User: The target is altered inheritance of mitochondria protein 32 from Eurotiomycetidae, possibly just one domain, and the binder is an 84-residue minibinder. What is the site like?

Target sequence: MVHRCVPVPMILFSTLRSTKPCIHSNRLRLRRQLISRNSSASSRRITIPPPVPVTPSCPEPTCPCAPTPEMPEGLEIDHEHSLNGTMAPYSQQVLILTGQRDWRSTTPIVVDDPGTLHGSNPLPYNNIMITNTSFQPQHSTGTGAATTASVLLFPSFRYIPKTPLDEVGLDAFVRGFLLPTTLHPAHDPLPASQKECMRRVPTLQHSFFPDMARIRHSPTILICGHGHRDQRCGIMGPLLQTEFRRVLRAKGFRVSGGEENGDGAFTDVAGWANVGLISHIGGHKYAGNVIIYLPPSMSSAGSREGGPVSLAGKGIWYGRVEPRHVEGIVQETVLGGRVISDHFRGGVGADGEILRL

Starting binder: MNSPEAHRELFALMLEYLATGGTEKDIEKFRKKIEKLFKQAKEDGLTYAERLKLHDQVQFFMQMYIDDDETEDFLQDLRKEYVD

Expert: It is mostly loops, with hydrophobic patches around the target's P89 and M129 and basic residues such as R232, K285 and R356. All structures and outcomes here are computed predictions, not measurements.

User: Should I expect the binder replacements Y17F, Y65E and E70D to boost binding?

Expert: Yes, a boost is predicted, and all three enter the baseline, the best design so far. Y65 lies against the target's F13 and L16, whereas E65 only grazes its S120. Positions 17 and 70 make no lasting contact either way. The pose shifts, and no single replacement can be credited.

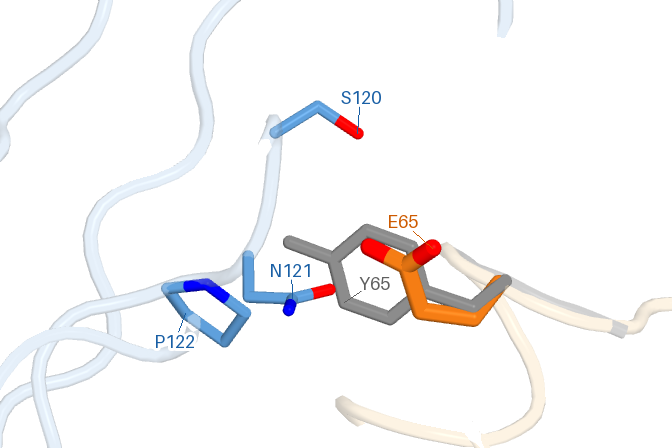
Y65E near the target's S120, N121 and P122, old binder overlaid on the new pose, with the old side chain gray, the new orange and target residues blue. In every panel, a dashed line is a polar contact in that particular model; the text counts only contacts that most of the models share.

User: How would R8M, E9A and F11I change engagement with the target?

Expert: Predicted engagement is about unchanged, so the baseline stays. Isoleucine keeps phenylalanine's hydrophobic contact with the target's P124, position 8 loses only glancing contacts, and position 9 has none. The binder's D67 loses hydrogen bonds to the target's H284, at no evident net cost.

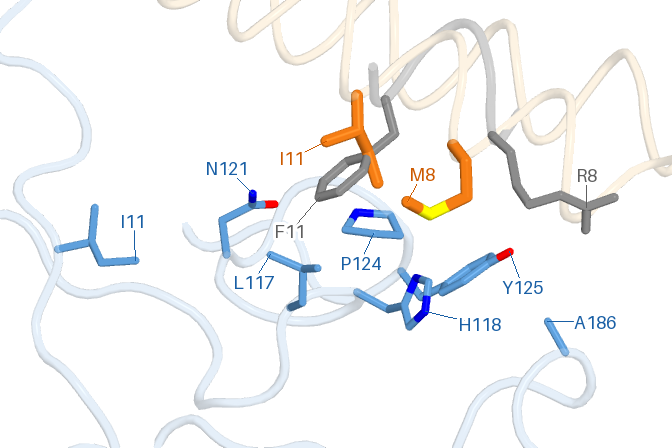
F11I and R8M with the target's P124, Y125 and A186.

User: What is the expected affinity change for K39R, Q40R and E43K?

Expert: None to speak of is predicted. These helix 2 positions hold no steady target contact before or after, so the added positive charge apparently finds no partner.

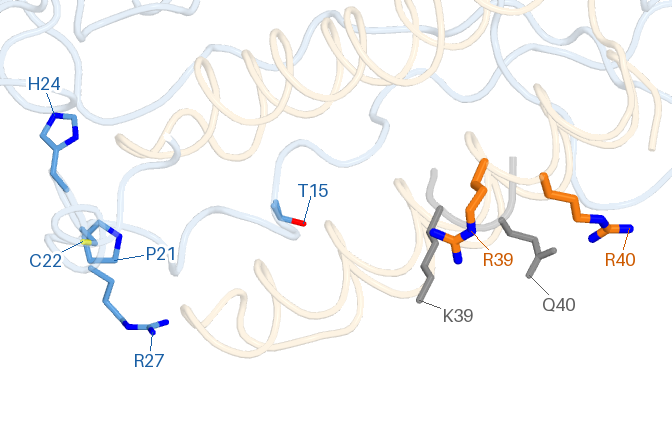
K39R and Q40R with the target's P21, C22, H24 and R27.

User: Does D77E compromise binding relative to the baseline?

Expert: No, it roughly matches it in the predictions. Neither acid engages the target from this spot in helix 4, though the binder's D67 again loses a hydrogen bond to the target's H284.

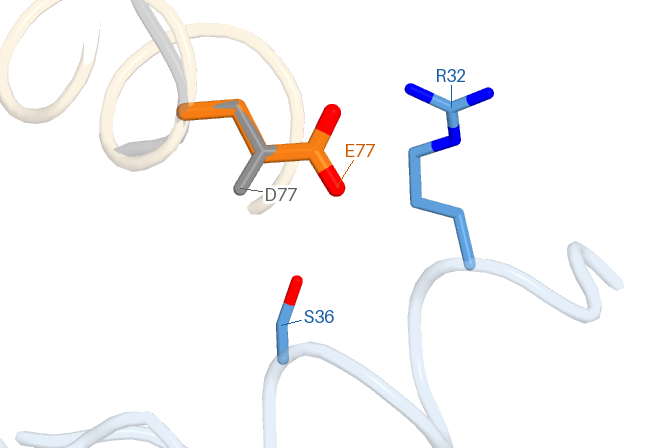
D77E with the target's R32 and S36, old binder overlaid on the new pose.

User: How should K36F be ranked against the baseline?

Expert: About level in predicted binding. Like the lysine, the new ring on helix 2 finds no lasting target contact.

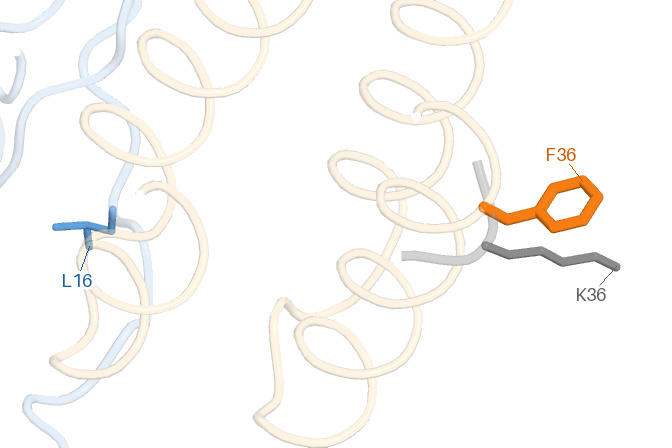
K36F with the target's L16.

User: Should I expect R8S, E9L and Q59V to boost binding?

Expert: No, expect a decline. Q59, in helix 3, hydrogen-bonds to the target's backbone at G85 and M87. Valine still touches the target's P89 but has no polar group for those bonds. That is the likely cause, since positions 8 and 9 offer little contact, though this step doesn't isolate it.

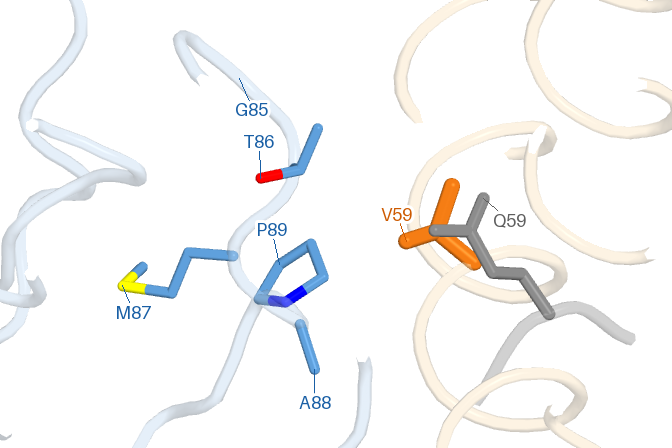
Q59V with the target's G85, M87 and P89.

User: How would K36N, D56S and F60Y change engagement?

Expert: They greatly weaken predicted engagement. S56 loses aspartate's salt bridge to the target's R356. F60 nestles among the target's P89, Y90, N127, I128 and M129, while tyrosine hydrogen-bonds to the I128 backbone and trades Y90 for A88. Position 36 stays out of contact. The lost charge, a hydroxyl in a largely hydrophobic pocket, or both could be responsible.

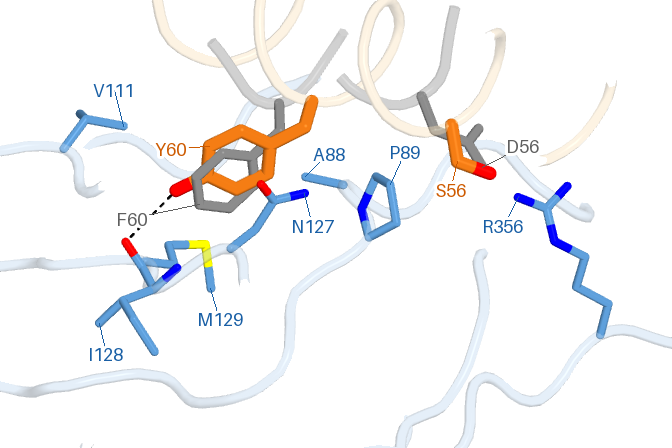
F60Y and D56S with the target's P89, I128, M129 and R356.

User: What is the expected affinity change for Q57Y?

Expert: A large predicted decrease. Q57, in helix 3, only brushes the target's Y125 and N127. The ring may be too bulky there, but the variant's placement is too uncertain to read contacts from.

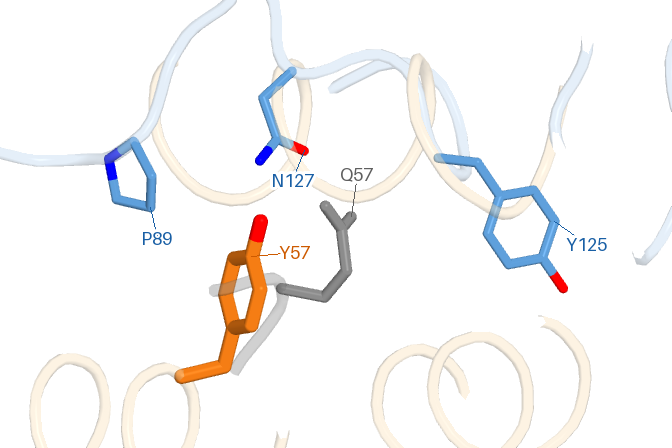
Q57Y with the target's P89, Y125 and N127, the variant overlaid on the earlier pose.

User: Does E72R compromise binding?

Expert: Yes, severely, according to the predictions. E72, in helix 4, rests against the target's K285 and Y286. Arginine leaves K285, perhaps repelled, and hydrogen-bonds to the target's S82 backbone and Y286. As the pose shifts, the binder's I66, D67 and D73 lose hydrogen bonds, so the new bonds seem a poor trade.

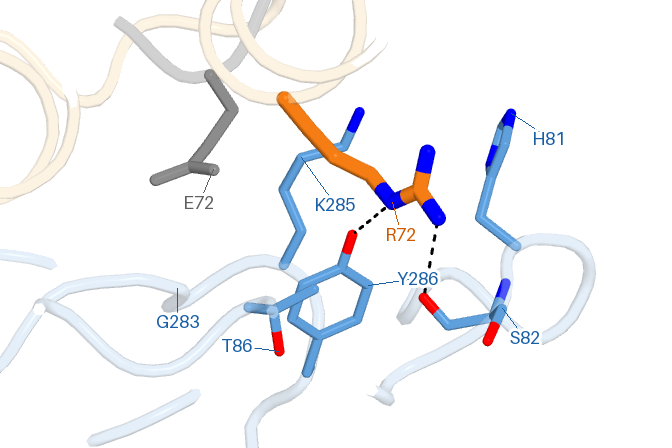
E72R with the target's H81, S82, K285 and Y286.

User: How should M64Q, E81K and Y82F together be ranked?

Expert: About level with the baseline in predicted binding. M64, in helix 3, presses against the target's M129 and I281. The similarly sized glutamine instead hydrogen-bonds to the I281 backbone, which may compensate. Binder positions 81 and 82 remain out of contact.

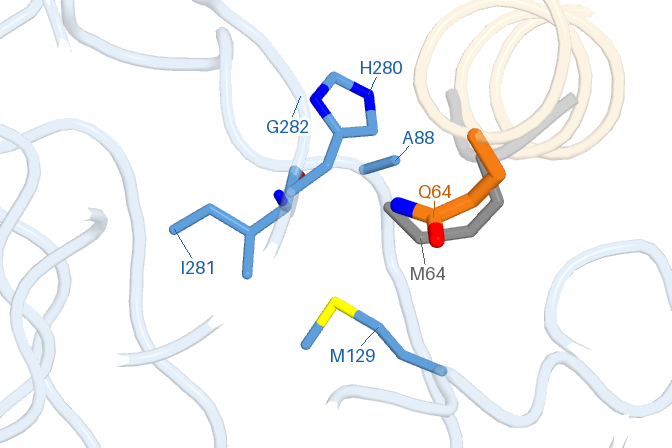
M64Q with the target's M129, H280 and I281.

User: Should I expect E43T to boost binding?

Expert: No, expect essentially no change. Neither side chain reaches the target from this part of helix 2.

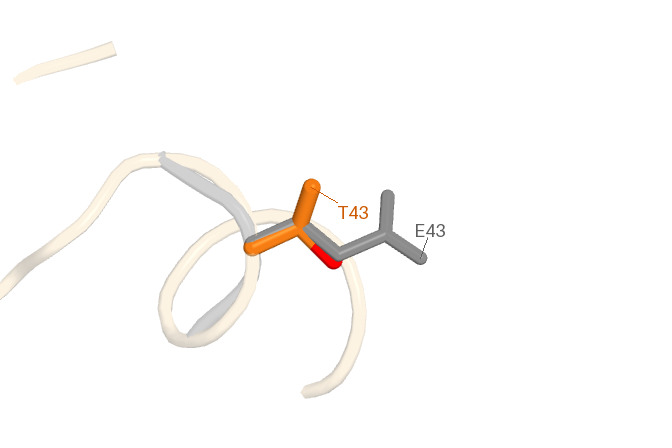
E43T, old binder overlaid on the new pose, with no target residue close enough to draw.

User: How would P4W, E9Y and M64G change engagement?

Expert: They weaken it in the model. W4 gains packing against the target's A186 and P189, and position 9 still touches nothing. Glycine gives up methionine's contacts with the target's M129 and I281 without glutamine's hydrogen bond, and may loosen the helix. The binder's F60 also slips off the target's P89 and Y90. M64G is a plausible but unconfirmed cause.

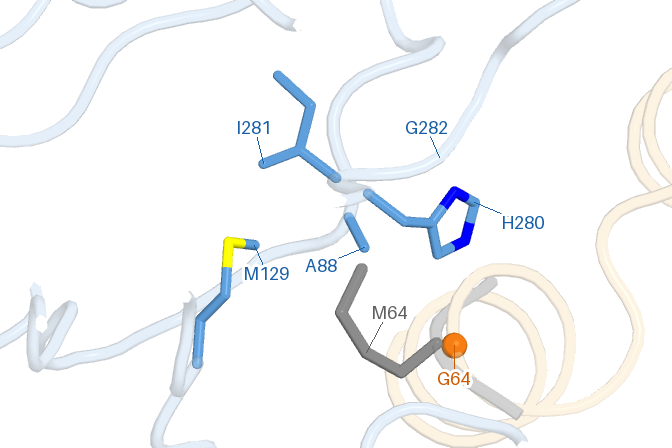
M64G with the target's M129, H280 and I281.

User: What is the expected affinity change for F11N?

Expert: A predicted increase, and N11 joins the baseline. Phenylalanine in helix 1 leans on the target's P124, which asparagine hardly reaches. The contacts don't explain the gain, though a small polar residue may let the binder settle better.

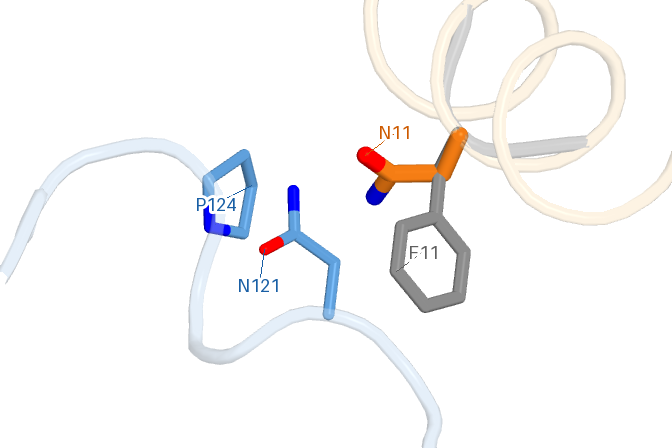
F11N with the target's N121 and P124, old binder overlaid on the new pose.

User: Does E35D compromise binding?

Expert: No, predicted binding about matches the baseline. The shorter acid in helix 2 loses a salt bridge to the target's R32, suggesting that this pairing matters little.

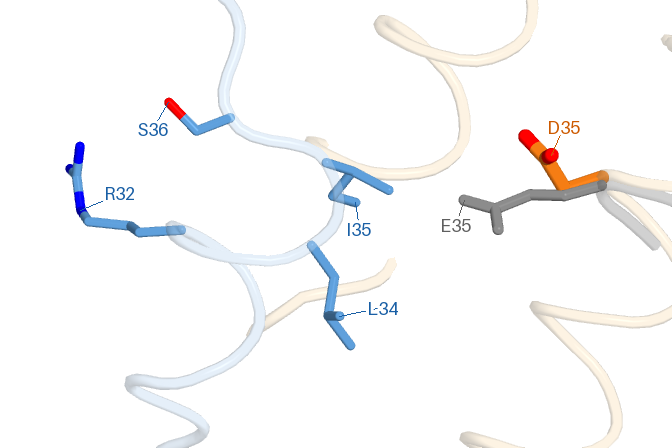
E35D with the target's R32, L34, I35 and S36.

User: How should F17E be ranked?

Expert: About level in predicted binding, so F17 stays. Phenylalanine has no steady contact, while glutamate forms salt bridges with the target's R17 and K20. Such pairs may barely repay the cost of shedding water.

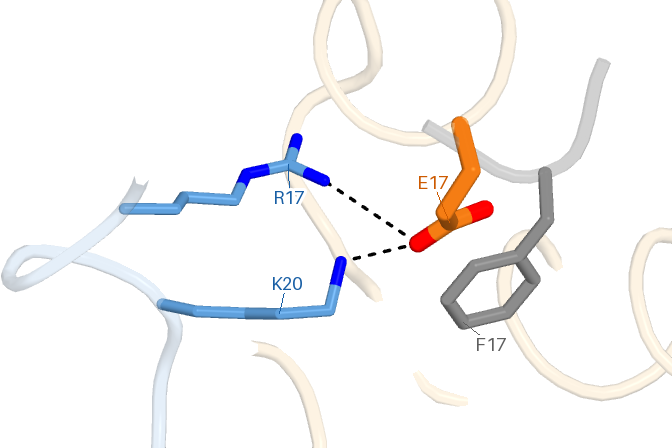
F17E with the target's R17 and K20.

User: Should I expect D67G to boost binding?

Expert: Yes, a boost is predicted, and G67 enters the baseline. D67, in the loop between helices 3 and 4, hydrogen-bonds to the target's G283 and H284, while glycine only skims that region. The pose shifts, the binder's R8 bonds to the target's A186 backbone, and its Q57 settles against the target's Y125. A flexible, uncharged turn may permit a better overall fit.

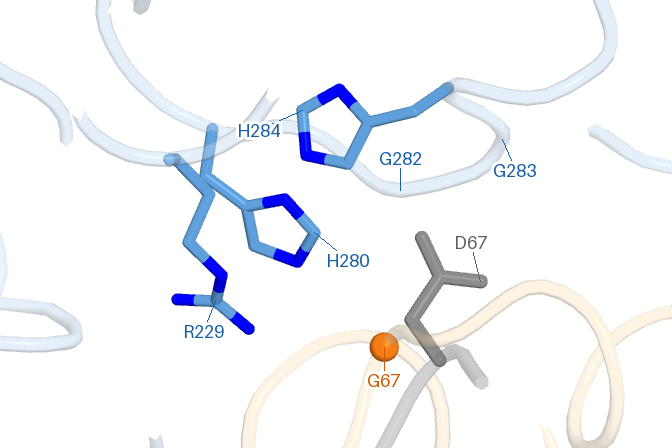
D67G with the target's R229, H280, G283 and H284.

User: Which design is best overall?

Expert: The one carrying F11N, Y17F, Y65E, D67G and E70D. It is predicted to bind far better than the start, with a confidently modelled interface.

Final binder: MNSPEAHRELNALMLEFLATGGTEKDIEKFRKKIEKLFKQAKEDGLTYAERLKLHDQVQFFMQMEIGDDDTEDFLQDLRKEYVD

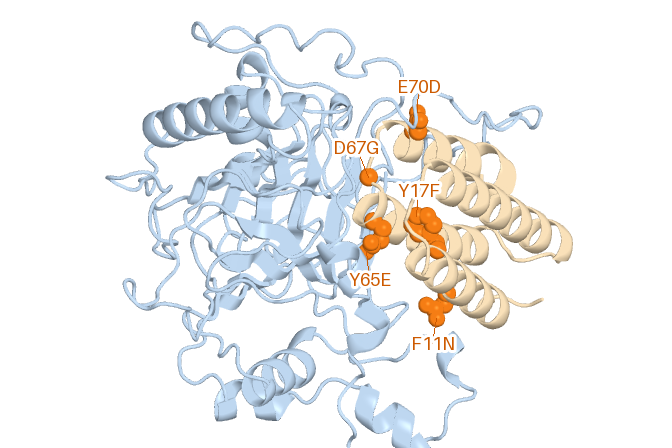
The final complex, target pale blue and binder pale orange, with side chains that differ from the start as orange spheres.

User: What does this target want from a binder?

Expert: The predictions favor an interface built on helix 3. That means an acid at 56 for the target's R356, glutamines at 59 and 63 for its backbone from G85 to A88, phenylalanine at 60 in the pocket by its P89 and M129, and methionine or glutamine at 64 beside its I281. This rests on contacts and grouped replacements, and Q63 is never varied.

In helix 4, the binder's acidic D69, E72 and D73 meet the target's R232 and K285, while H7 and R8 in helix 1 hold the target's Y125, H184 and A186. The predictions also favor asparagine at binder position 11 and glycine at 67, and are largely indifferent to the helix 2 replacements tried. They argue against tyrosine at 57 and arginine at 72 and, less certainly, against valine at 59, glycine at 64, and serine at 56 paired with tyrosine at 60.